User: What is the target?

Expert: It is a Roadblock/LAMTOR2 domain-containing protein from a Thermoplasmata archaeon, possibly just one domain of it.

User: The binder is a 93-residue minibinder, and these are the sequences.

Target: MTDYSKIIKDLEANANVEGGFIVSRDGLLIYTDVEKLHTIPFAAMSATILSSAEFAMDEIGEGLPKRIIVEGKKKNIVIVGAGKDNLLAVVVNGDVDKIFDKIEEAAKKIASTGEK

Starting binder: MTESEEIIEEIKELIAGVKNEDGRKLLEDKLKNVKDVQPEQVKVLRELLKGFSEEEQDAEIEAQNVVQLLAFKTIVLQLIYKINREDAEKAAN

Structure prediction before any mutation:
């Protein structure tokens, strides 16, 4: 899908973005341009992280999470919902604060593409 | 039967136990889509693994399929809980 590839390319134009992953809420990797061996399990686990966070936030009456940030030693994973069917997982080197708006913009574009 | 096939059967049994017909049909469609997508992912994996023996390729592919199916099973269980909770709330109102 060229729309998904364009969305990911635009997001990855930011130097801090190491890779973007469009994933179905069922844990299926839909699109990435990252060519590594373990992208499928990474996508699957990202979907469980979002699903569990949504369950937890709903239980405490907060609705949907705005974003999930998993902080590593050098890298961070940012996970956001991308419409009713998809999510966007982004691996970021260093500071995530400056990239949130671009991540949310990409997620909205993914949501619009998936509605068709 | 492979571990992947066992997990698929477990998911089928969970879905079959869902009494809400619309919920059960939704979950059946999700499982079908997961099963339809996996062969395409296997093709991609084999290209990434072509420096390995066929036995090593098969083992890695099975391992990744298992992880993906366990993730999906977890999501299905959470969806079933939500479906049943919504039905209980409707019956109470």
């Amino acid at each position: 899908m060229t729309d998904y590839s364009k969305i990911i390319k635009d997001l990855e134009a930011n130097a801090n973005v190491e890779g973007g992953f469009i994933v179905s809420r069922d844990g299926l990797l839909i699109y990435t341009d990252v060519e590594k061996l373990h992208t499928i399990p990474f996508a699957a686990m990202s979907a469980t992280i979002l699903s569990s966070a949504e369950f937890a936030m709903d239980e405490i009456g907060e609705g949907l999470p705005k974003r999930i940030i998993v902080e590593g030693k050098k890298k961070n994973i940012v996970i956001v919902g991308a419409g009713k069917d998809n999510l966007l997982a982004v691996v970021v080197n260093g500071d995530v604060d400056k990239i949130f708006d671009k991540i949310e913009e990409a997620a909205k574009k993914i949501a619009s593409t998936g509605e068709k | 039967m492979t571990e992947s096939e066992e997990i698929i059967e477990e998911i089928k049994e969970l879905i079959a136990g869902v009494k809400n017909e619309d919920g059960r049909k939704l979950l059946e469609d999700k499982l079908k889509n997961v099963k339809d997508v996996q062969p395409e992912q296997v093709k991609v994996l084999r290209e990434l693994l072509k420096g390995f023996s066929e036995e090593e390729q098969d083992a890695e592919i099975e391992a990744q399929n298992v992880v993906q199916l366990l993730a999906f099973k977890t999501i299905v269980l959470q969806l079933i809980y939500k479906i049943n909770r919504e039905d209980a709330e409707k019956a109470a109102n």

Where do they meet?

Expert: The binder's helix 2 mainly covers target loop residues D26, L28 and L37, plus nearby I40. Its helix 3 runs along the target's helical surface from P41 to E59. All the structures are models, so every effect on binding is a prediction too.

User: Is the binder mutant with K30H, V34I, V67A and I75H likely to bind worse?

Expert: Yes, it is predicted to bind far worse. H30 hydrogen-bonds to target D26, but the lysine's salt bridge is gone. H75 trades contact with target A47 for hydrogen bonds to D26 and the R25 backbone, while I34 and A67 keep their partners. The new hydrogen bonds may not repay the lost charge pair and nonpolar packing. The starting binder remains the current lead.

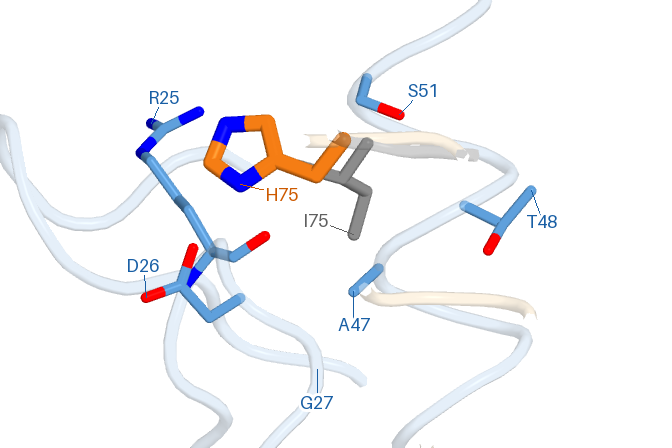
I75H near target R25, D26 and A47, with the old side chain gray, the new one orange and target residues blue. Each close-up shows one of several predicted models, with close polar atoms joined by dashes; the description keeps to bonds found in a majority of the models.

User: What consequence do Q68V, A71N, T74I and Q78L on helix 3 have?

Expert: Predicted binding becomes stronger, and this mutant becomes the current lead. V68 stays against target A44. N71 reaches beyond A44 to target M45 and T48, hydrogen-bonding to T48, which I74 now also touches. L78 gives up hydrogen bonds to target S51 and S52 to lie against S51 and F55. Fuller, mostly nonpolar coverage of this helix plausibly helps, though no single mutation can take the credit.

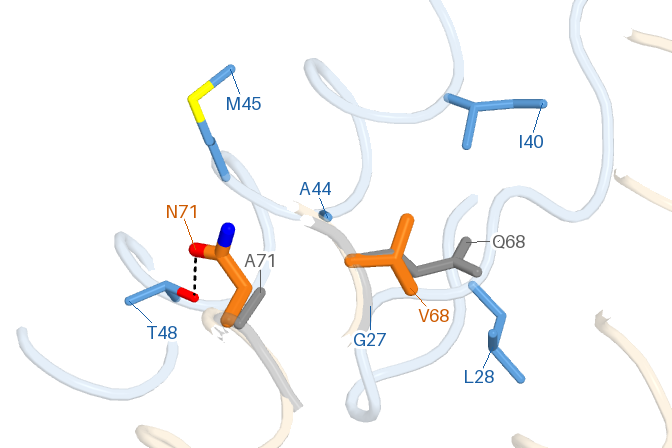
A71N and Q68V beside target A44, M45 and T48.

User: Do V34K and V37M on helix 2 make it a weaker binder?

Expert: Yes, much weaker by prediction, with no reliable docked arrangement. Both valines rest on target L28 in the current lead. A charged lysine and a longer, flexible methionine may be poor substitutes around that leucine.

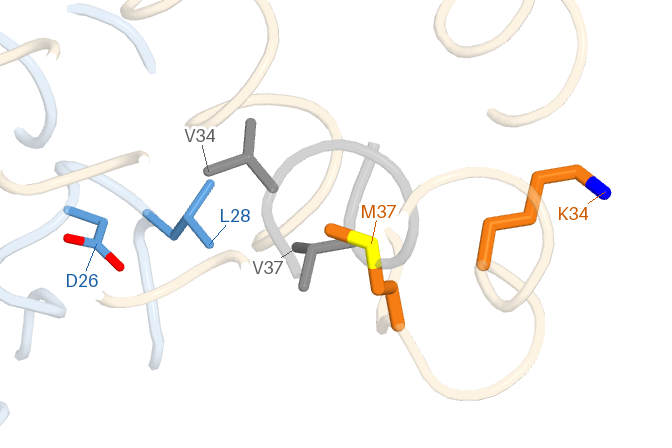
V34K and V37M near target D26 and L28, overlaid on the earlier design's pose.

User: Are E60Q and Q64W likely to strengthen binding?

Expert: No, they are predicted to weaken it greatly. Q60 loses the glutamate's contact with target L37. W64 lies against target L37 and P41, but lacks the glutamine's hydrogen bond to the L37 backbone. Bulk apparently does not replace that polar link.

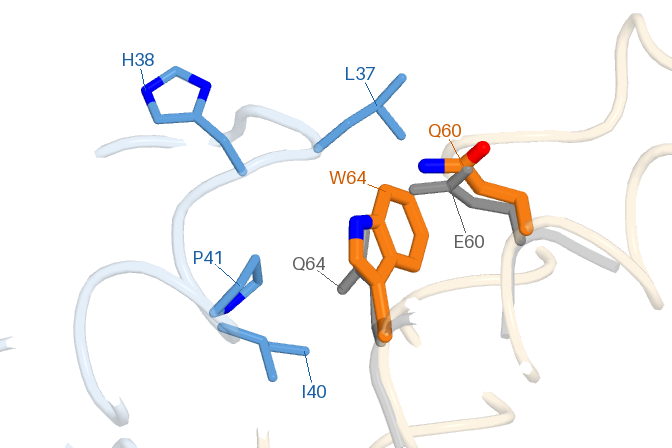
Q64W and E60Q near target L37, H38 and P41.

User: Are K30N and Y81R likely to be harmful?

Expert: Yes, the expected harm is severe, and the binder cannot be placed with confidence. In the current lead, K30 pairs with target D26 and Y81 hydrogen-bonds to target E59. Arginine could in principle suit E59, but the shorter, neutral asparagine cannot form a salt bridge with D26.

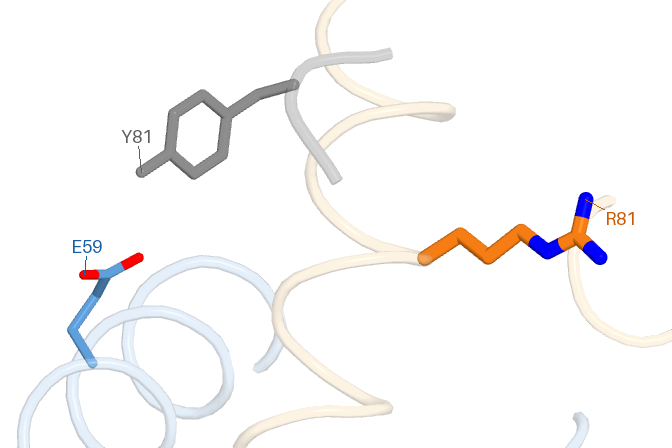
Y81R near target E59, overlaid on the earlier design's pose.

User: What do D29G and P39K do to binding?

Expert: Modelled binding becomes stronger, so both join the current lead. Neither helix 2 position steadily touches the target before or after. Binder I75 even loses contact with target T48, and binder R85 its salt bridge to target D58. The contacts do not explain the gain, though a change in the binder's shape or charge might.

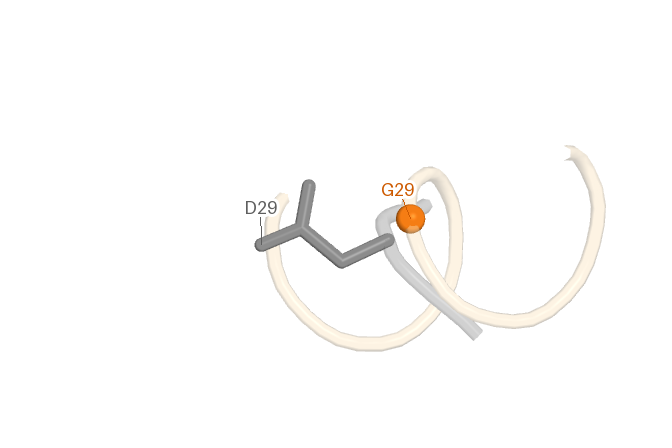
D29G, with no target residue close enough to draw.

User: Do K30L and I75F weaken the binder?

Expert: Yes, greatly, according to the prediction, which finds no dependable complex. K30 and I75 both meet target D26, and I75 also touches target A47. Leucine removes the aspartate's charge partner, and a phenylalanine ring may crowd the same spot.

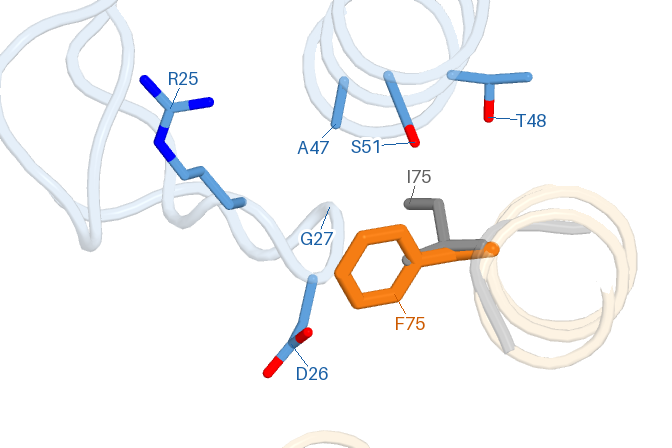
I75F near target D26 and A47, overlaid on the earlier design's pose.

User: Are Q64R, V67A, N71T and I74L likely to improve binding?

Expert: No, computed binding falls sharply. R64 loses the hydrogen bond to the target's L37 backbone, and the smaller A67 only grazes target P41. T71 still touches target A44 and T48, but loses M45 and the hydrogen bond to T48. L74 keeps its contact with T48. New polar links to target D58 and E59 apparently cannot offset this looser fit.

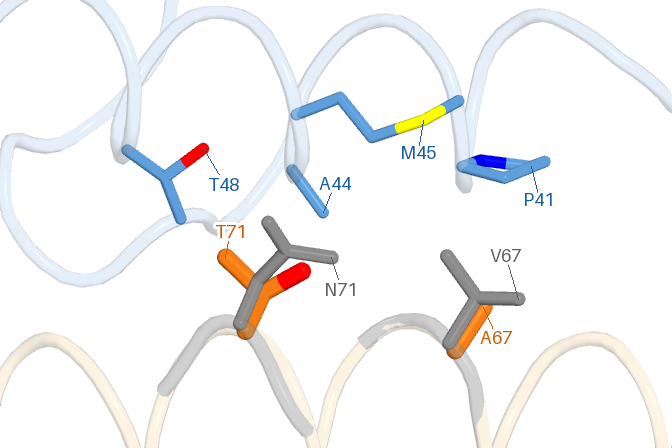
N71T and V67A beside target P41, A44, M45 and T48.

User: Would N33E, E60L, I75R and L79N hurt?

Expert: Yes, the predicted loss is large, and the binding mode becomes uncertain. N33 and L79 only brush target L28 and F55, so the other changes look more suspect. Leucine cannot keep E60's hydrogen bond to target H38, and arginine at 75, though opposite in charge to target D26, may fit poorly beside target A47.

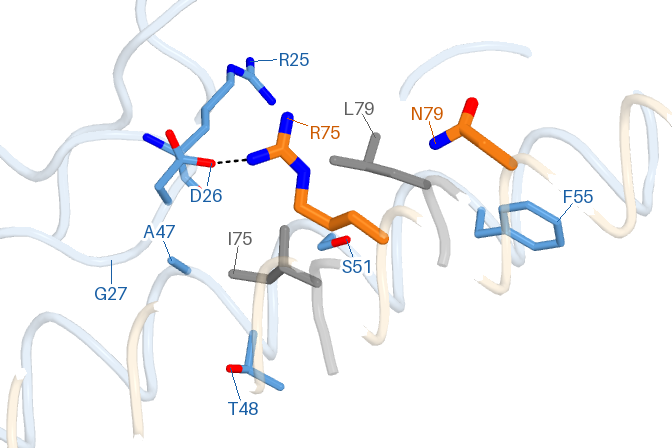
I75R and L79N near target D26, A47 and F55.

User: What follows from K30E, L48M, Q64N and L78K?

Expert: Binding is expected to be far weaker, and no trustworthy pose emerges. E30 would put a negative charge beside target D26, and K78 a positive one where leucine covers target F55. N64 may be too short to reach the target's L37 backbone, while M48 alters another contact with L37.

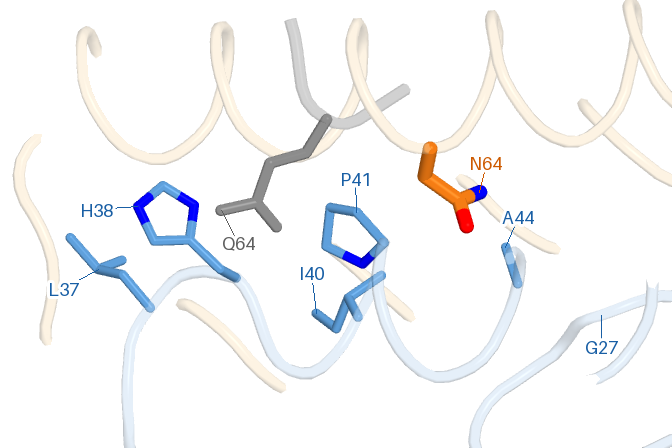
Q64N near target L37, H38 and P41.

User: Do L45T and I74N make this a weaker binder?

Expert: Yes, far weaker in the model. Binder L45 sits against target I40, and I74 against target T48, but their replacements only skim the surface. Binder E60 also loses its hydrogen bond to target H38. Small polar side chains probably leave these patches underfilled.

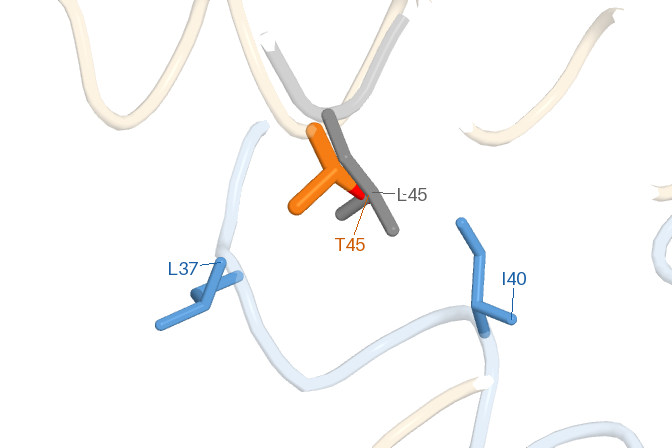
L45T beside target L37 and I40.

User: Are L45K, L48I, E60R and F72Y likely to tighten binding?

Expert: No, a large drop is predicted. K45 leaves target I40 for L37, and R60 has no stable contact where glutamate held target L37 and H38. I48 and Y72 keep their partners, target L37 and D26, so the changes at 45 and 60 are the likelier causes.

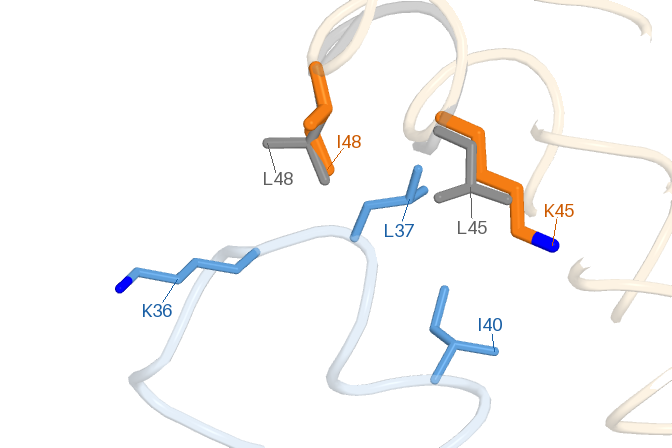
L45K and L48I beside target K36, L37 and I40.

User: Are K30L, V37I, L49K and K82A likely to be harmful?

Expert: Yes, very harmful by prediction, leaving the docking unresolved. The salt bridge to target D26 is again impossible, and lysine replaces a leucine lying against target L37. A82 removes most of a side chain touching target F55, while I37 adds bulk by target L28. Their separate effects are unknown.

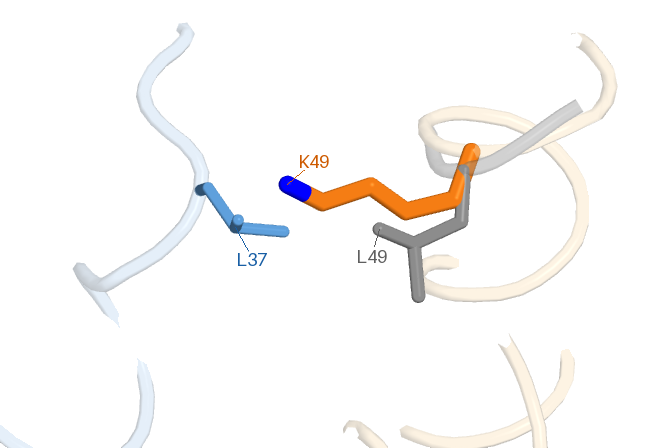
L49K near target L37, overlaid on the earlier design's pose.

User: How do N20V, L31I, L49I and E55A affect binding?

Expert: Predicted binding becomes much weaker, without a convincing bound structure. Of these binder residues, only L49 steadily touches the target, at L37. The contacts explain little here, though isoleucine's branching might disturb that fit or helix 2 itself.

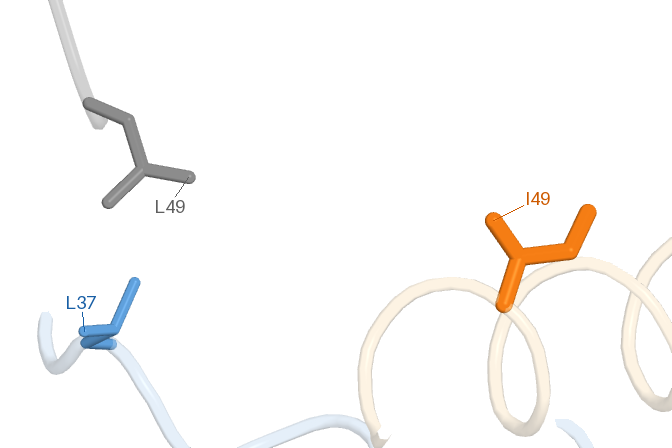
L49I near target L37, overlaid on the earlier design's pose.

User: Do V34E, Q64M, N71V and Y81I weaken binding?

Expert: Yes, the computed weakening is large, and the binder's position is in doubt. E34 would bring charge against target L28. The side chains of M64 and V71 cannot make the hydrogen bonds to the target's L37 backbone and T48. Y81 only grazes the target in the current lead, so its replacement may matter less.

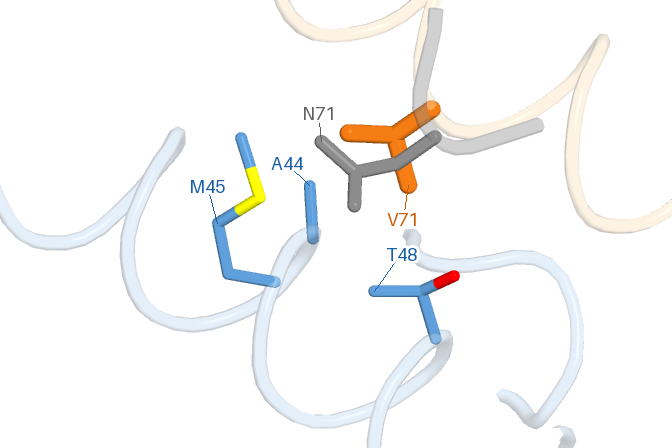
N71V near target A44, M45 and T48.

User: Are L45I, F72N, I75L and L78I likely to strengthen it?

Expert: No, modelled binding is far weaker, and the binder shifts. I45 keeps target I40, but N72 and L75 leave target D26, with L75 joining I78 on target F55. Binder K30 and V34 lose target D26 and L28, although binder Q41 gains target L28 and L29. Side-chain shape along helix 3 seems to help position the whole binder.

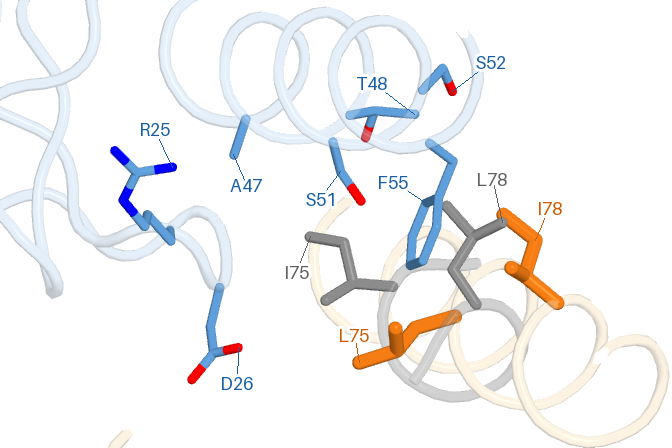
I75L and L78I near target D26, A47, S51 and F55.

User: Would L48I, E60R, Q64L and R85K be detrimental?

Expert: Yes, they are expected to cost a great deal of affinity. I48 still meets target L37, and K85 preserves the salt bridge to target E59. However, R60 again finds no steady partner, and L64 keeps target P41 but lacks the hydrogen bond to L37. Losing both polar links to this loop is a plausible cause.

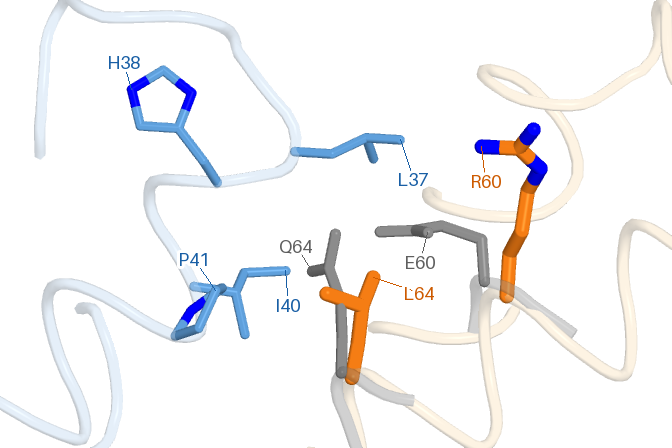
Q64L and E60R near target L37, H38 and P41.

User: What consequence do L49K and E60D have?

Expert: Predicted binding becomes weaker, though less drastically than in the other losing mutants. K49 makes only glancing contact with target L37. D60 keeps the negative charge but loses target L37 and H38, suggesting that glutamate's length matters.

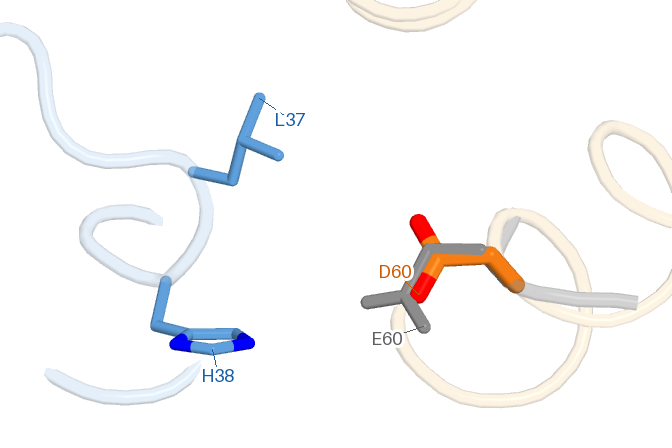
E60D near target L37 and H38.

User: Which design comes out best overall?

Expert: It is the current lead, carrying D29G, P39K, Q68V, A71N, T74I and Q78L. It is predicted to bind far better than the starting binder, with a confidently modelled interface.

Final binder: MTESEEIIEEIKELIAGVKNEDGRKLLEGKLKNVKDVQKEQVKVLRELLKGFSEEEQDAEIEAQNVVVLLNFKIIVLLLIYKINREDAEKAAN

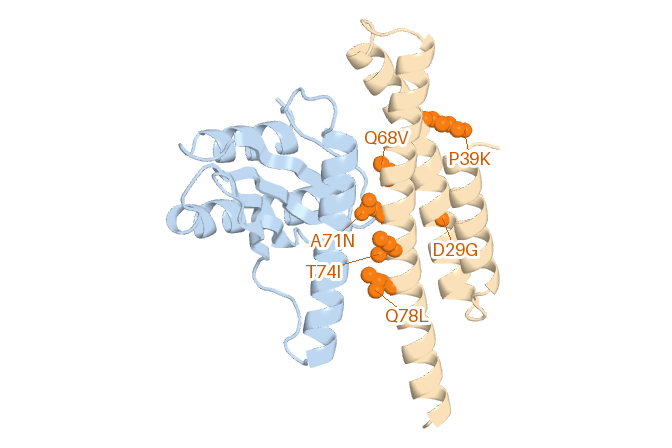
The final complex, with the target pale blue, the binder pale orange and side chains that differ from the start as orange spheres.

User: What does this target want from a binder?

Expert: The predictions favor nonpolar coverage held in place by well-fitted polar links, although every mutant combines mutations, so individual preferences are inferred.

At the target's loops, they favor binder K30 paired with target D26, with F72 and I75 packed alongside. Binder V34 and V37 cover target L28, and binder leucines 45, 48 and 49 cover target I40 and L37. Binder E60 and Q64 supply hydrogen bonds to target H38 and the L37 backbone.

Along the target's helix, they favor binder valines 67 and 68 on P41 and A44, and N71 hydrogen-bonding to T48 with I74 beside it. Binder L78 and K82 lie against target F55, and a positive side chain at 85 pairs with target E59.

They disfavor removing the positive charge at binder position 30, changing the reach or polarity of 60, 64 and 71, and replacing I75. Charged or small polar side chains at the nonpolar contacts, especially binder positions 34, 45, 49 and 74, also look best avoided.